The binder covers a patch of catechol 2,3-dioxygenase where a helix runs into a loop. Leucine and isoleucine side chains lie there among aspartates and a glutamate, so the surface is partly oily and partly acidic. The binder, a 90-residue miniprotein, meets it with its third and fourth helices.

The target sequence is: MNLNQVTISVKNVEKSIEFYQKLGLNLIVKSLPDYARFECIDGGDATFSLHRNEEANNGTWIYFEVDNVDIKINELLENDFIIDELPEDKPWLWREARLKDLDNNIIIIYNAGENRKSPPWRI

The starting binder is: SEKEKEKAFLYYANIALDFLKKLDIELYELMKENVYKFKDKEVKMYLMYIMNRGVNRAREFYEEGEISYSEYLEMKRVIMEAKEILKKIN

Backbone model:
Amino acid sequence: MNLNQVTISVKNVEKSIEFYQKLGLNLIVKSLPDYARFECIDGGDATFSLHRNEEANNGTWIYFEVDNVDIKINELLENDFIIDELPEDKPWLWREARLKDLDNNIIIIYNAGENRKSPPWRI
Amino acid sequence: SEKEKEKAFLYYANIALDFLKKLDIELYELMKENVYKFKDKEVKMYLMYIMNRGVNRAREFYEEGEISYSEYLEMKRVIMEAKEILKKIN
């Protein structure tokens, strides 16, 4: 099986569309007020969707891979994004930065290279 | 000129520092420590990080009734002006 689509809960789909387009995703389906779907411009098969939920909470962690975390975060900062954690090398050999969406879902912008699938401790 | 951009940045950035002192003492201290190091690329990114959070704190103060809408707009304008000048400094 292949994991290639995720949906998150948001309180306001239209406002969240603006957020995720500004973040760098390409909107491919819009069915307001309930639903939107994006593709990732950097070429994966993965899609990302928003579903309206008045009871949306902040429990979901979303990872977006980029070629250079520092360049991406600088672009986001210049576009007025609130960044919660600036780029940092983690003990698990990933470079990560963190922000939140409008519903407090955690977004991690990262690069891991070979360490995504093949870290030194891979079983 | 580059020297004129640097002078203009510092003018707005020091006004922004005064706003941050009221809005968020931790952001104020971080900016105060770094504002004169603005030519360093890593510090430039860090100053952008601080100033974006400063604009957000001003919005929260307005929503909580701590400042008026016109006070919020003035704080936002000054901080954004400092940011726009900083983007243009090499």

All structures and outcomes here are computed predictions, untested by experiment. Each round makes substitutions in the working design, the best binder so far, and is compared with it.

What happens with M45->F and K87->Y? In the starting binder, M45 on helix 3 rests against the target's L77, while K87 on helix 4 lies along the target's E78 and hydrogen-bonds to its backbone.

The pair is predicted to be very harmful and is dropped. The binder no longer has a reliable placement on the target. Rigid rings may fit poorly where flexible chains lay, though neither substitution can be blamed individually.

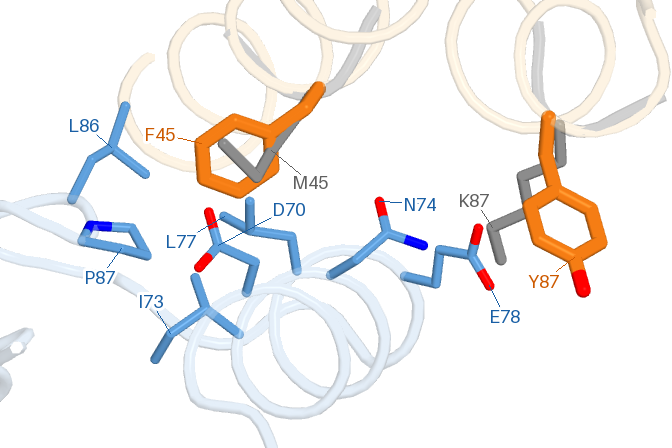
M45->F and K87->Y overlaid on the earlier pose, with old side chains gray, new ones orange, and target residues, including L77 and E78, blue. Throughout, dashed lines are the polar contacts of just the one model drawn; the discussion ignores those that don't recur across predictions.

How does Y49->R fare, given that this helix 3 tyrosine sits against the target's L77, I83 and L86?

It is predicted to be strongly deleterious, so the tyrosine stays. No dependable binding arrangement emerges. The likely reason is that arginine brings a charge among hydrophobic side chains and removes the ring that covered them.

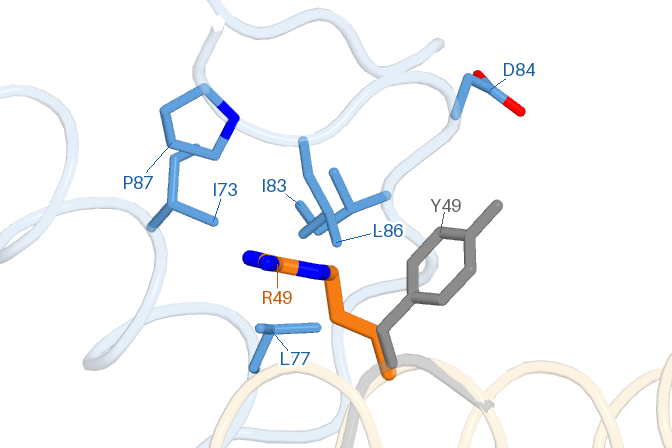
Y49->R overlaid on the earlier pose, near target residues L77, I83 and L86.

What do M51->F and N56->Q do together? Both are on helix 3, where M51 has no consistent contact with the target and N56 touches the target's I82.

This combination is predicted to be helpful and becomes the working design. F51 also lacks a lasting contact, and Q56 still meets I82. Elsewhere, the binder's M45 trades the target's L77 for D70, L86 and P87, and the binder's M80 eases off the target's D80. The longer glutamine may fit I82 better, or phenylalanine may settle the binder's own fold.

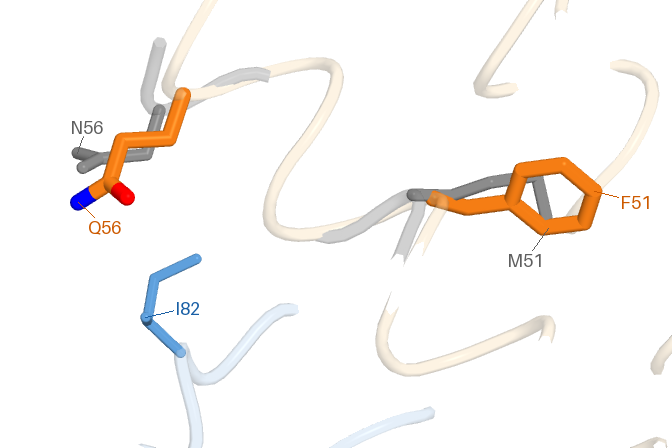
N56->Q and M51->F, with target residue I82.

What about M48->E with R53->L, also on helix 3? M48 leans on the target's L77 and E78. R53 lies against the target's I82, hydrogen-bonds to the backbone of I83 and forms a salt bridge with D84.

The predicted effect is severely harmful, and both are discarded. The variant cannot be placed with confidence. Glutamate would put a negative charge beside the acidic E78, and leucine can make neither of arginine's polar bonds, so either could be responsible.

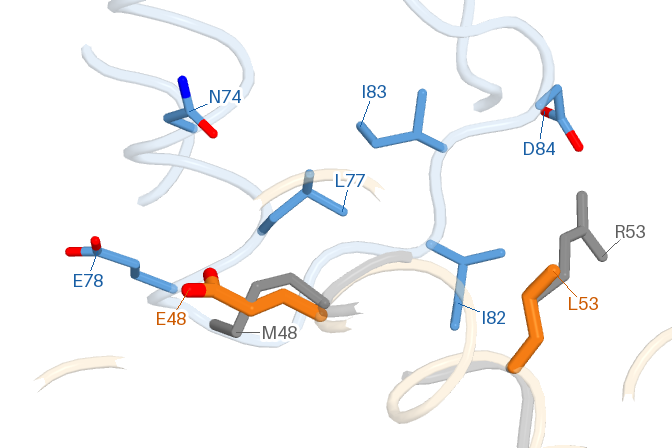
R53->L and M48->E overlaid on the earlier pose, near target residues L77, E78, I82 and D84.

How does the design respond to M45->W, where the methionine now touches the target's D70, L86 and P87?

Tryptophan is predicted to be highly deleterious and is not kept. It settles on the target's N74 and E78 instead. The binder's M48 also loses the target's L77 and E78, and its R53 loses the target's I82, which suggests that the bulky ring disturbs the seating of helix 3.

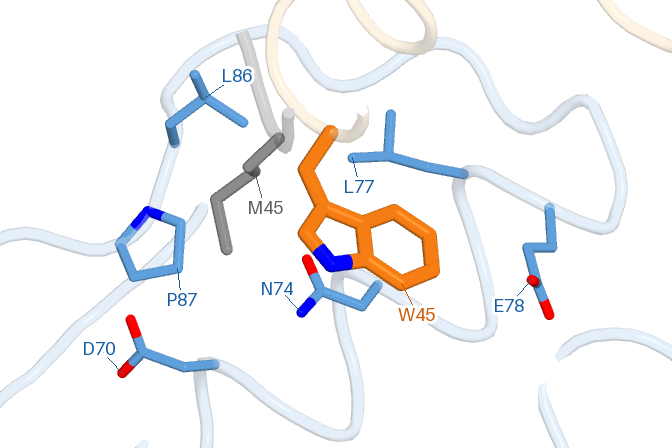
M45->W among target residues D70, N74, E78, L86 and P87.

What follows from M45->N and Y49->L? The methionine contacts the target's D70, L86 and P87, and the tyrosine its I83 and L86.

Together they are predicted to be very harmful, leaving the working design unchanged. The modelled complex becomes uncertain. Both replacements are smaller and asparagine is polar, so the pair probably leaves the hydrophobic surface around L86 poorly covered.

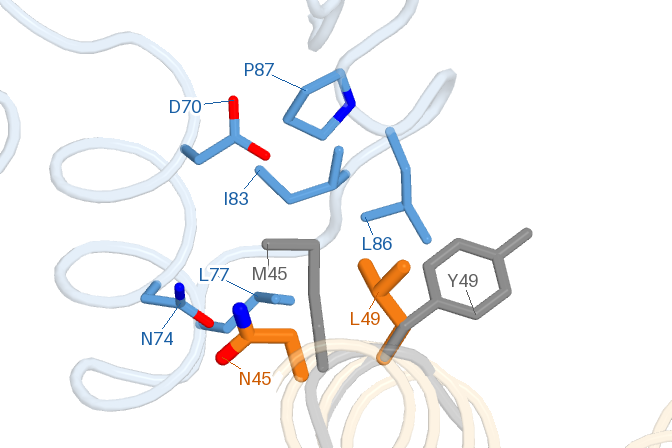
Y49->L and M45->N overlaid on the earlier pose, near target residues D70, I83, L86 and P87.

What does M48->L do at the spot where methionine meets the target's L77 and E78?

Leucine is predicted to be beneficial and is carried forward. It keeps the contact with L77 and gives up E78, against which the binder's K83 now rests. A shorter, branched side chain may fit L77 with less freedom to lose on binding, while leaving room for the lysine.

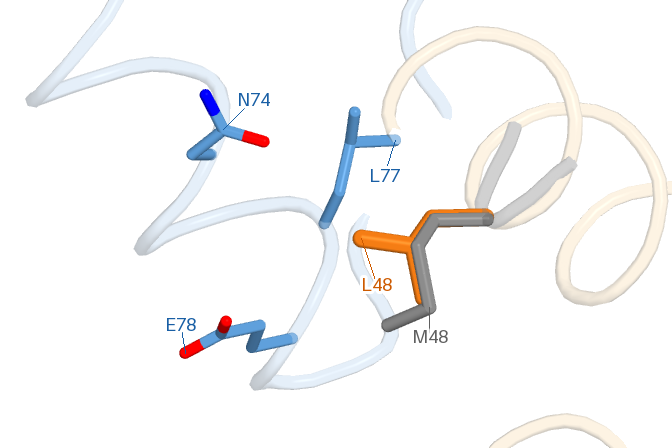
M48->L beside target residues N74, L77 and E78.

And Y49->W, replacing the ring that lies on the target's I83 and L86?

This one is predicted to be roughly neutral, and the working design retains tyrosine. Tryptophan keeps both contacts, reaches the target's L77 and hydrogen-bonds to the backbone of I83. The position appears to accept another aromatic ring, although the added contacts bring no clear gain.

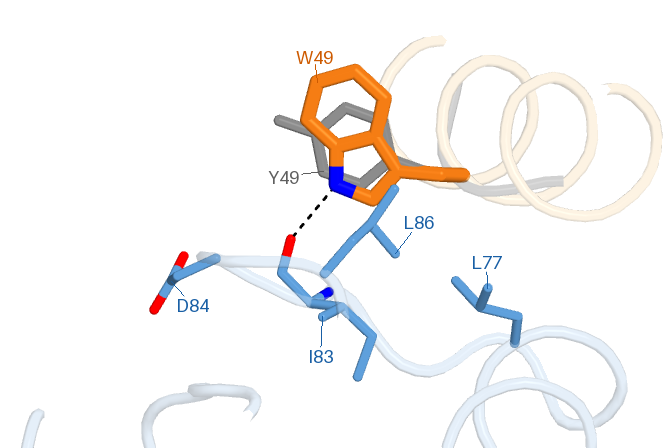
Y49->W with target residues L77, I83, D84 and L86.

What comes of N52->H with R53->P? On helix 3, N52 hydrogen-bonds to the target's backbone at L77 and F81 and touches D80, while R53 engages the target's I82, I83 and D84.

The two are predicted to be strongly deleterious and are set aside. No trustworthy pose remains. Histidine may not reproduce asparagine's bonding geometry, and proline both removes a positive charge and tends to break helices. This round cannot separate those effects.

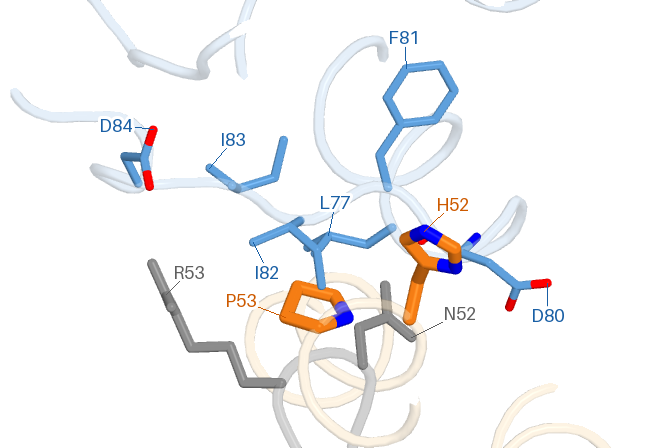
N52->H and R53->P overlaid on the earlier pose, near target residues L77, F81, I83 and D84.

How do R53->M and K83->H turn out? R53 pairs with the target's D84 and contacts I82 and I83. K83, on helix 4, forms a salt bridge with the target's D80, hydrogen-bonds to the backbone of L77 and rests on E78.

They are predicted to be very harmful, so neither is adopted. The binder's position on the target becomes unclear. Methionine is uncharged and histidine mostly so at neutral pH, making the loss of both salt bridges a plausible cause.

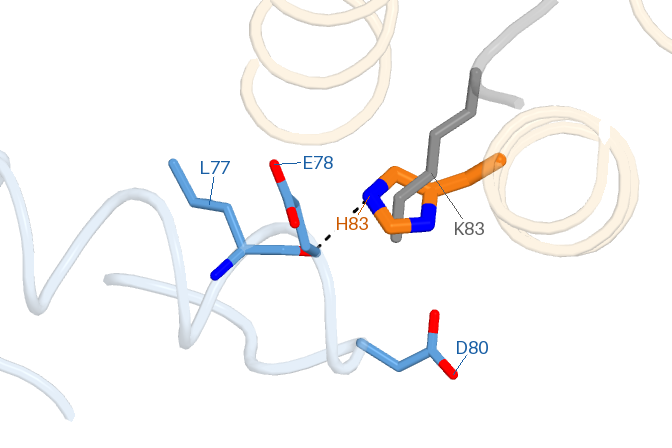
K83->H with target residues L77, E78 and D80.

What is the effect of Y49->E and N52->G? Y49 covers the target's I83 and L86, and N52 bonds to the target's backbone at L77 and F81 while touching D80.

The prediction is a severely deleterious change, and the working design stands. No convincing complex is modelled. Glutamate probably suits the oily patch badly, while glycine has no side chain for hydrogen bonding and may loosen the helix.

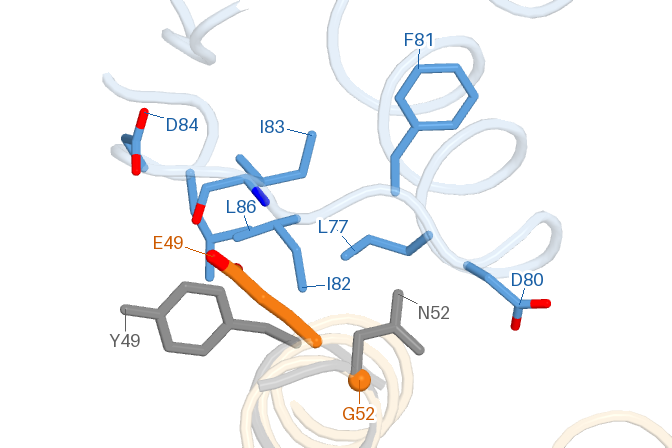
Y49->E and N52->G overlaid on the earlier pose, near target residues L77, F81, I83 and L86.

Where does M45->V lead, with the methionine currently against the target's D70, N74 and L86?

Valine is predicted to be highly harmful, and methionine stays. The new side chain only grazes the target's N74, L77 and L86. Being hydrophobic is apparently not enough here: valine seems too short, as tryptophan seemed too bulky.

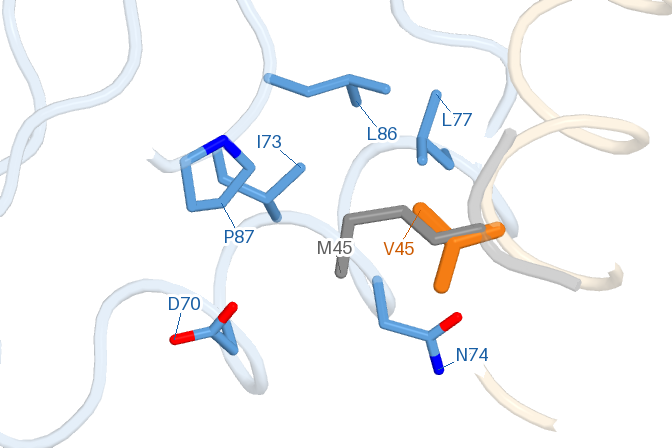
M45->V among target residues D70, N74, L77 and L86.

What happens when Q56->S accompanies M80->L? Q56 rests on the target's I82, and M80, on helix 4, just brushes the target's D80.

This pairing is predicted to be strongly deleterious and goes no further. Serine hardly reaches I82, and leucine makes no consistent contact with the target. Reduced cover of I82 is a reasonable explanation, but an effect of the leucine cannot be excluded.

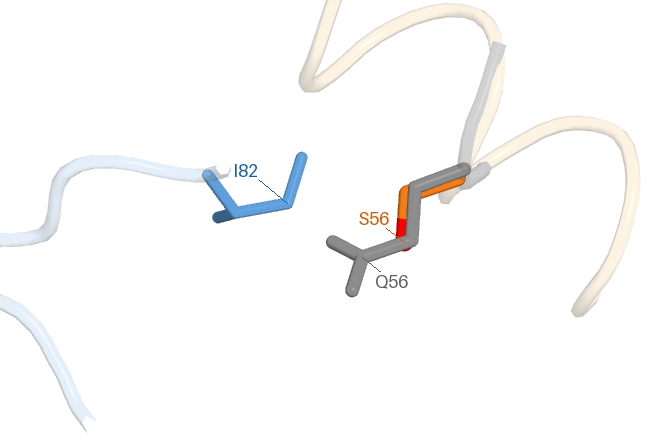
Q56->S beside target residue I82.

How about Y46->K with S70->E? On helix 3, Y46 lies against the target's L86, whereas S70 on helix 4 has no regular contact with the target.

These substitutions are predicted to be beneficial, and both enter the working design. K46 only skims L86, and E70 has no regular contact either, so the contacts do not explain the gain. Lysine might complement the acidic surface from a distance, or glutamate might favor the helix more than serine does.

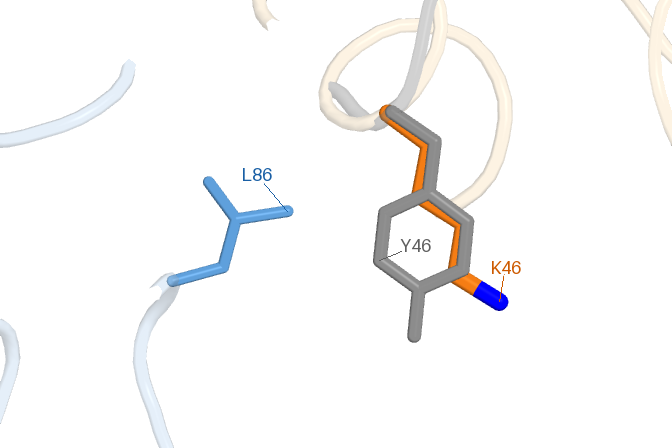
Y46->K beside target residue L86.

What results from M80->Y and K83->E? M80 lightly touches the target's D80, while K83 forms a salt bridge with that aspartate and contacts the target's L77 and E78.

The variant is predicted to be very harmful and is passed over. Y80 finds no lasting contact, E83 puts a negative charge close to D80, and the binder's M45 loses the target's N74. Turning attraction into repulsion is the likeliest cause, although the tyrosine may contribute.

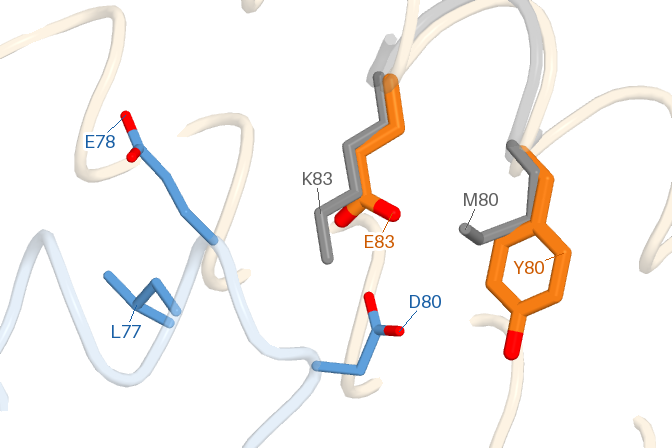
K83->E and M80->Y with target residues L77, E78 and D80.

What does K83->Y do by itself, in place of the lysine that engages the target's L77 backbone, E78 and D80?

It is predicted to be severely deleterious, so lysine remains. The binder has no reliable pose. This single substitution shows that the position matters in its own right, probably because a neutral ring cannot pair with D80 and fits poorly where a slender chain lay.

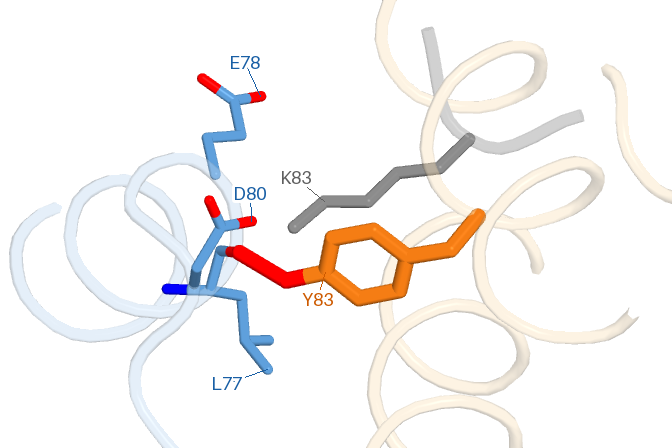
K83->Y overlaid on the earlier pose, near target residues L77, E78 and D80.

How does K87->H compare, where lysine lies along the target's E78 and hydrogen-bonds to its backbone?

Histidine is predicted to be harmful, though less drastically than the previous substitution, and is not retained. It still touches E78 and hydrogen-bonds to it. However, the binder's M45, Y49 and K83 lose their contacts with the target's N74, L77 and E78, respectively. The shorter, mostly neutral side chain may shift the binder and offer less attraction to the acidic surface.

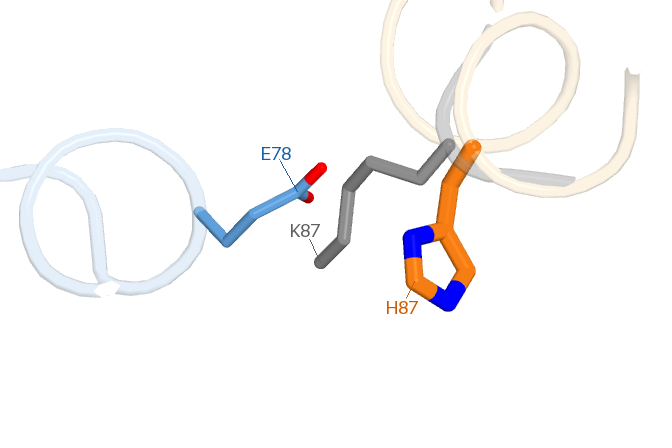
K87->H beside target residue E78.

The best design overall carries Y46->K, M48->L, M51->F, N56->Q and S70->E. It is predicted to be far better than the starting binder, and its interface is modelled with confidence.

Its sequence is: SEKEKEKAFLYYANIALDFLKKLDIELYELMKENVYKFKDKEVKMKLLYIFNRGVQRAREFYEEGEISYEEYLEMKRVIMEAKEILKKIN

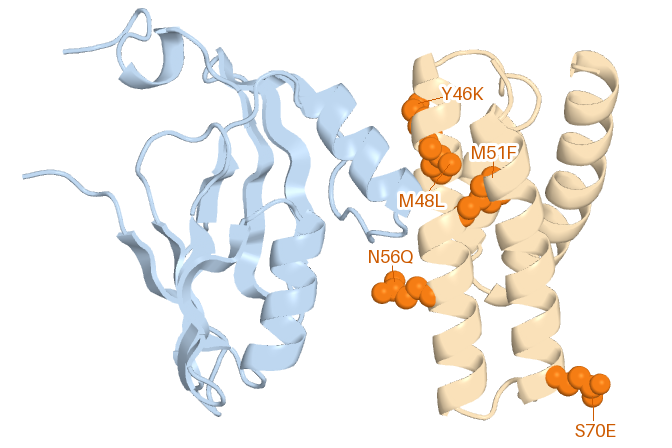
The whole final complex, with the target pale blue, the binder pale orange and side chains that differ from the start as orange spheres.

What does this target want from a binder?

The predictions favor hydrophobic side chains of the right size along helix 3. Long, flexible methionine at binder position 45 reaches the target's D70, N74, L86 and P87, and leucine at 48 fits the target's L77. An aromatic ring at 49, either tyrosine or tryptophan, covers the target's L77, I83 and L86. Further along, the favored design has N52 bonding to the target's backbone at L77 and F81, and Q56 resting on the target's I82.

They also favor long, positive side chains facing the acids: the binder's R53, K83 and K87 meet the target's D84, D80 and E78, respectively. The evidence for binder positions 52, 53 and 56 is less direct, since they change only in pairs, and the same holds for K46, F51 and E70, which have little or no contact with the target.

The predictions argue against a much bulkier or shorter residue at binder position 45, a charge at 49, and giving up the lysines at 83 and 87. The paired substitutions also suggest avoiding acidic side chains beside the target's acids, and proline or glycine in the middle of helix 3.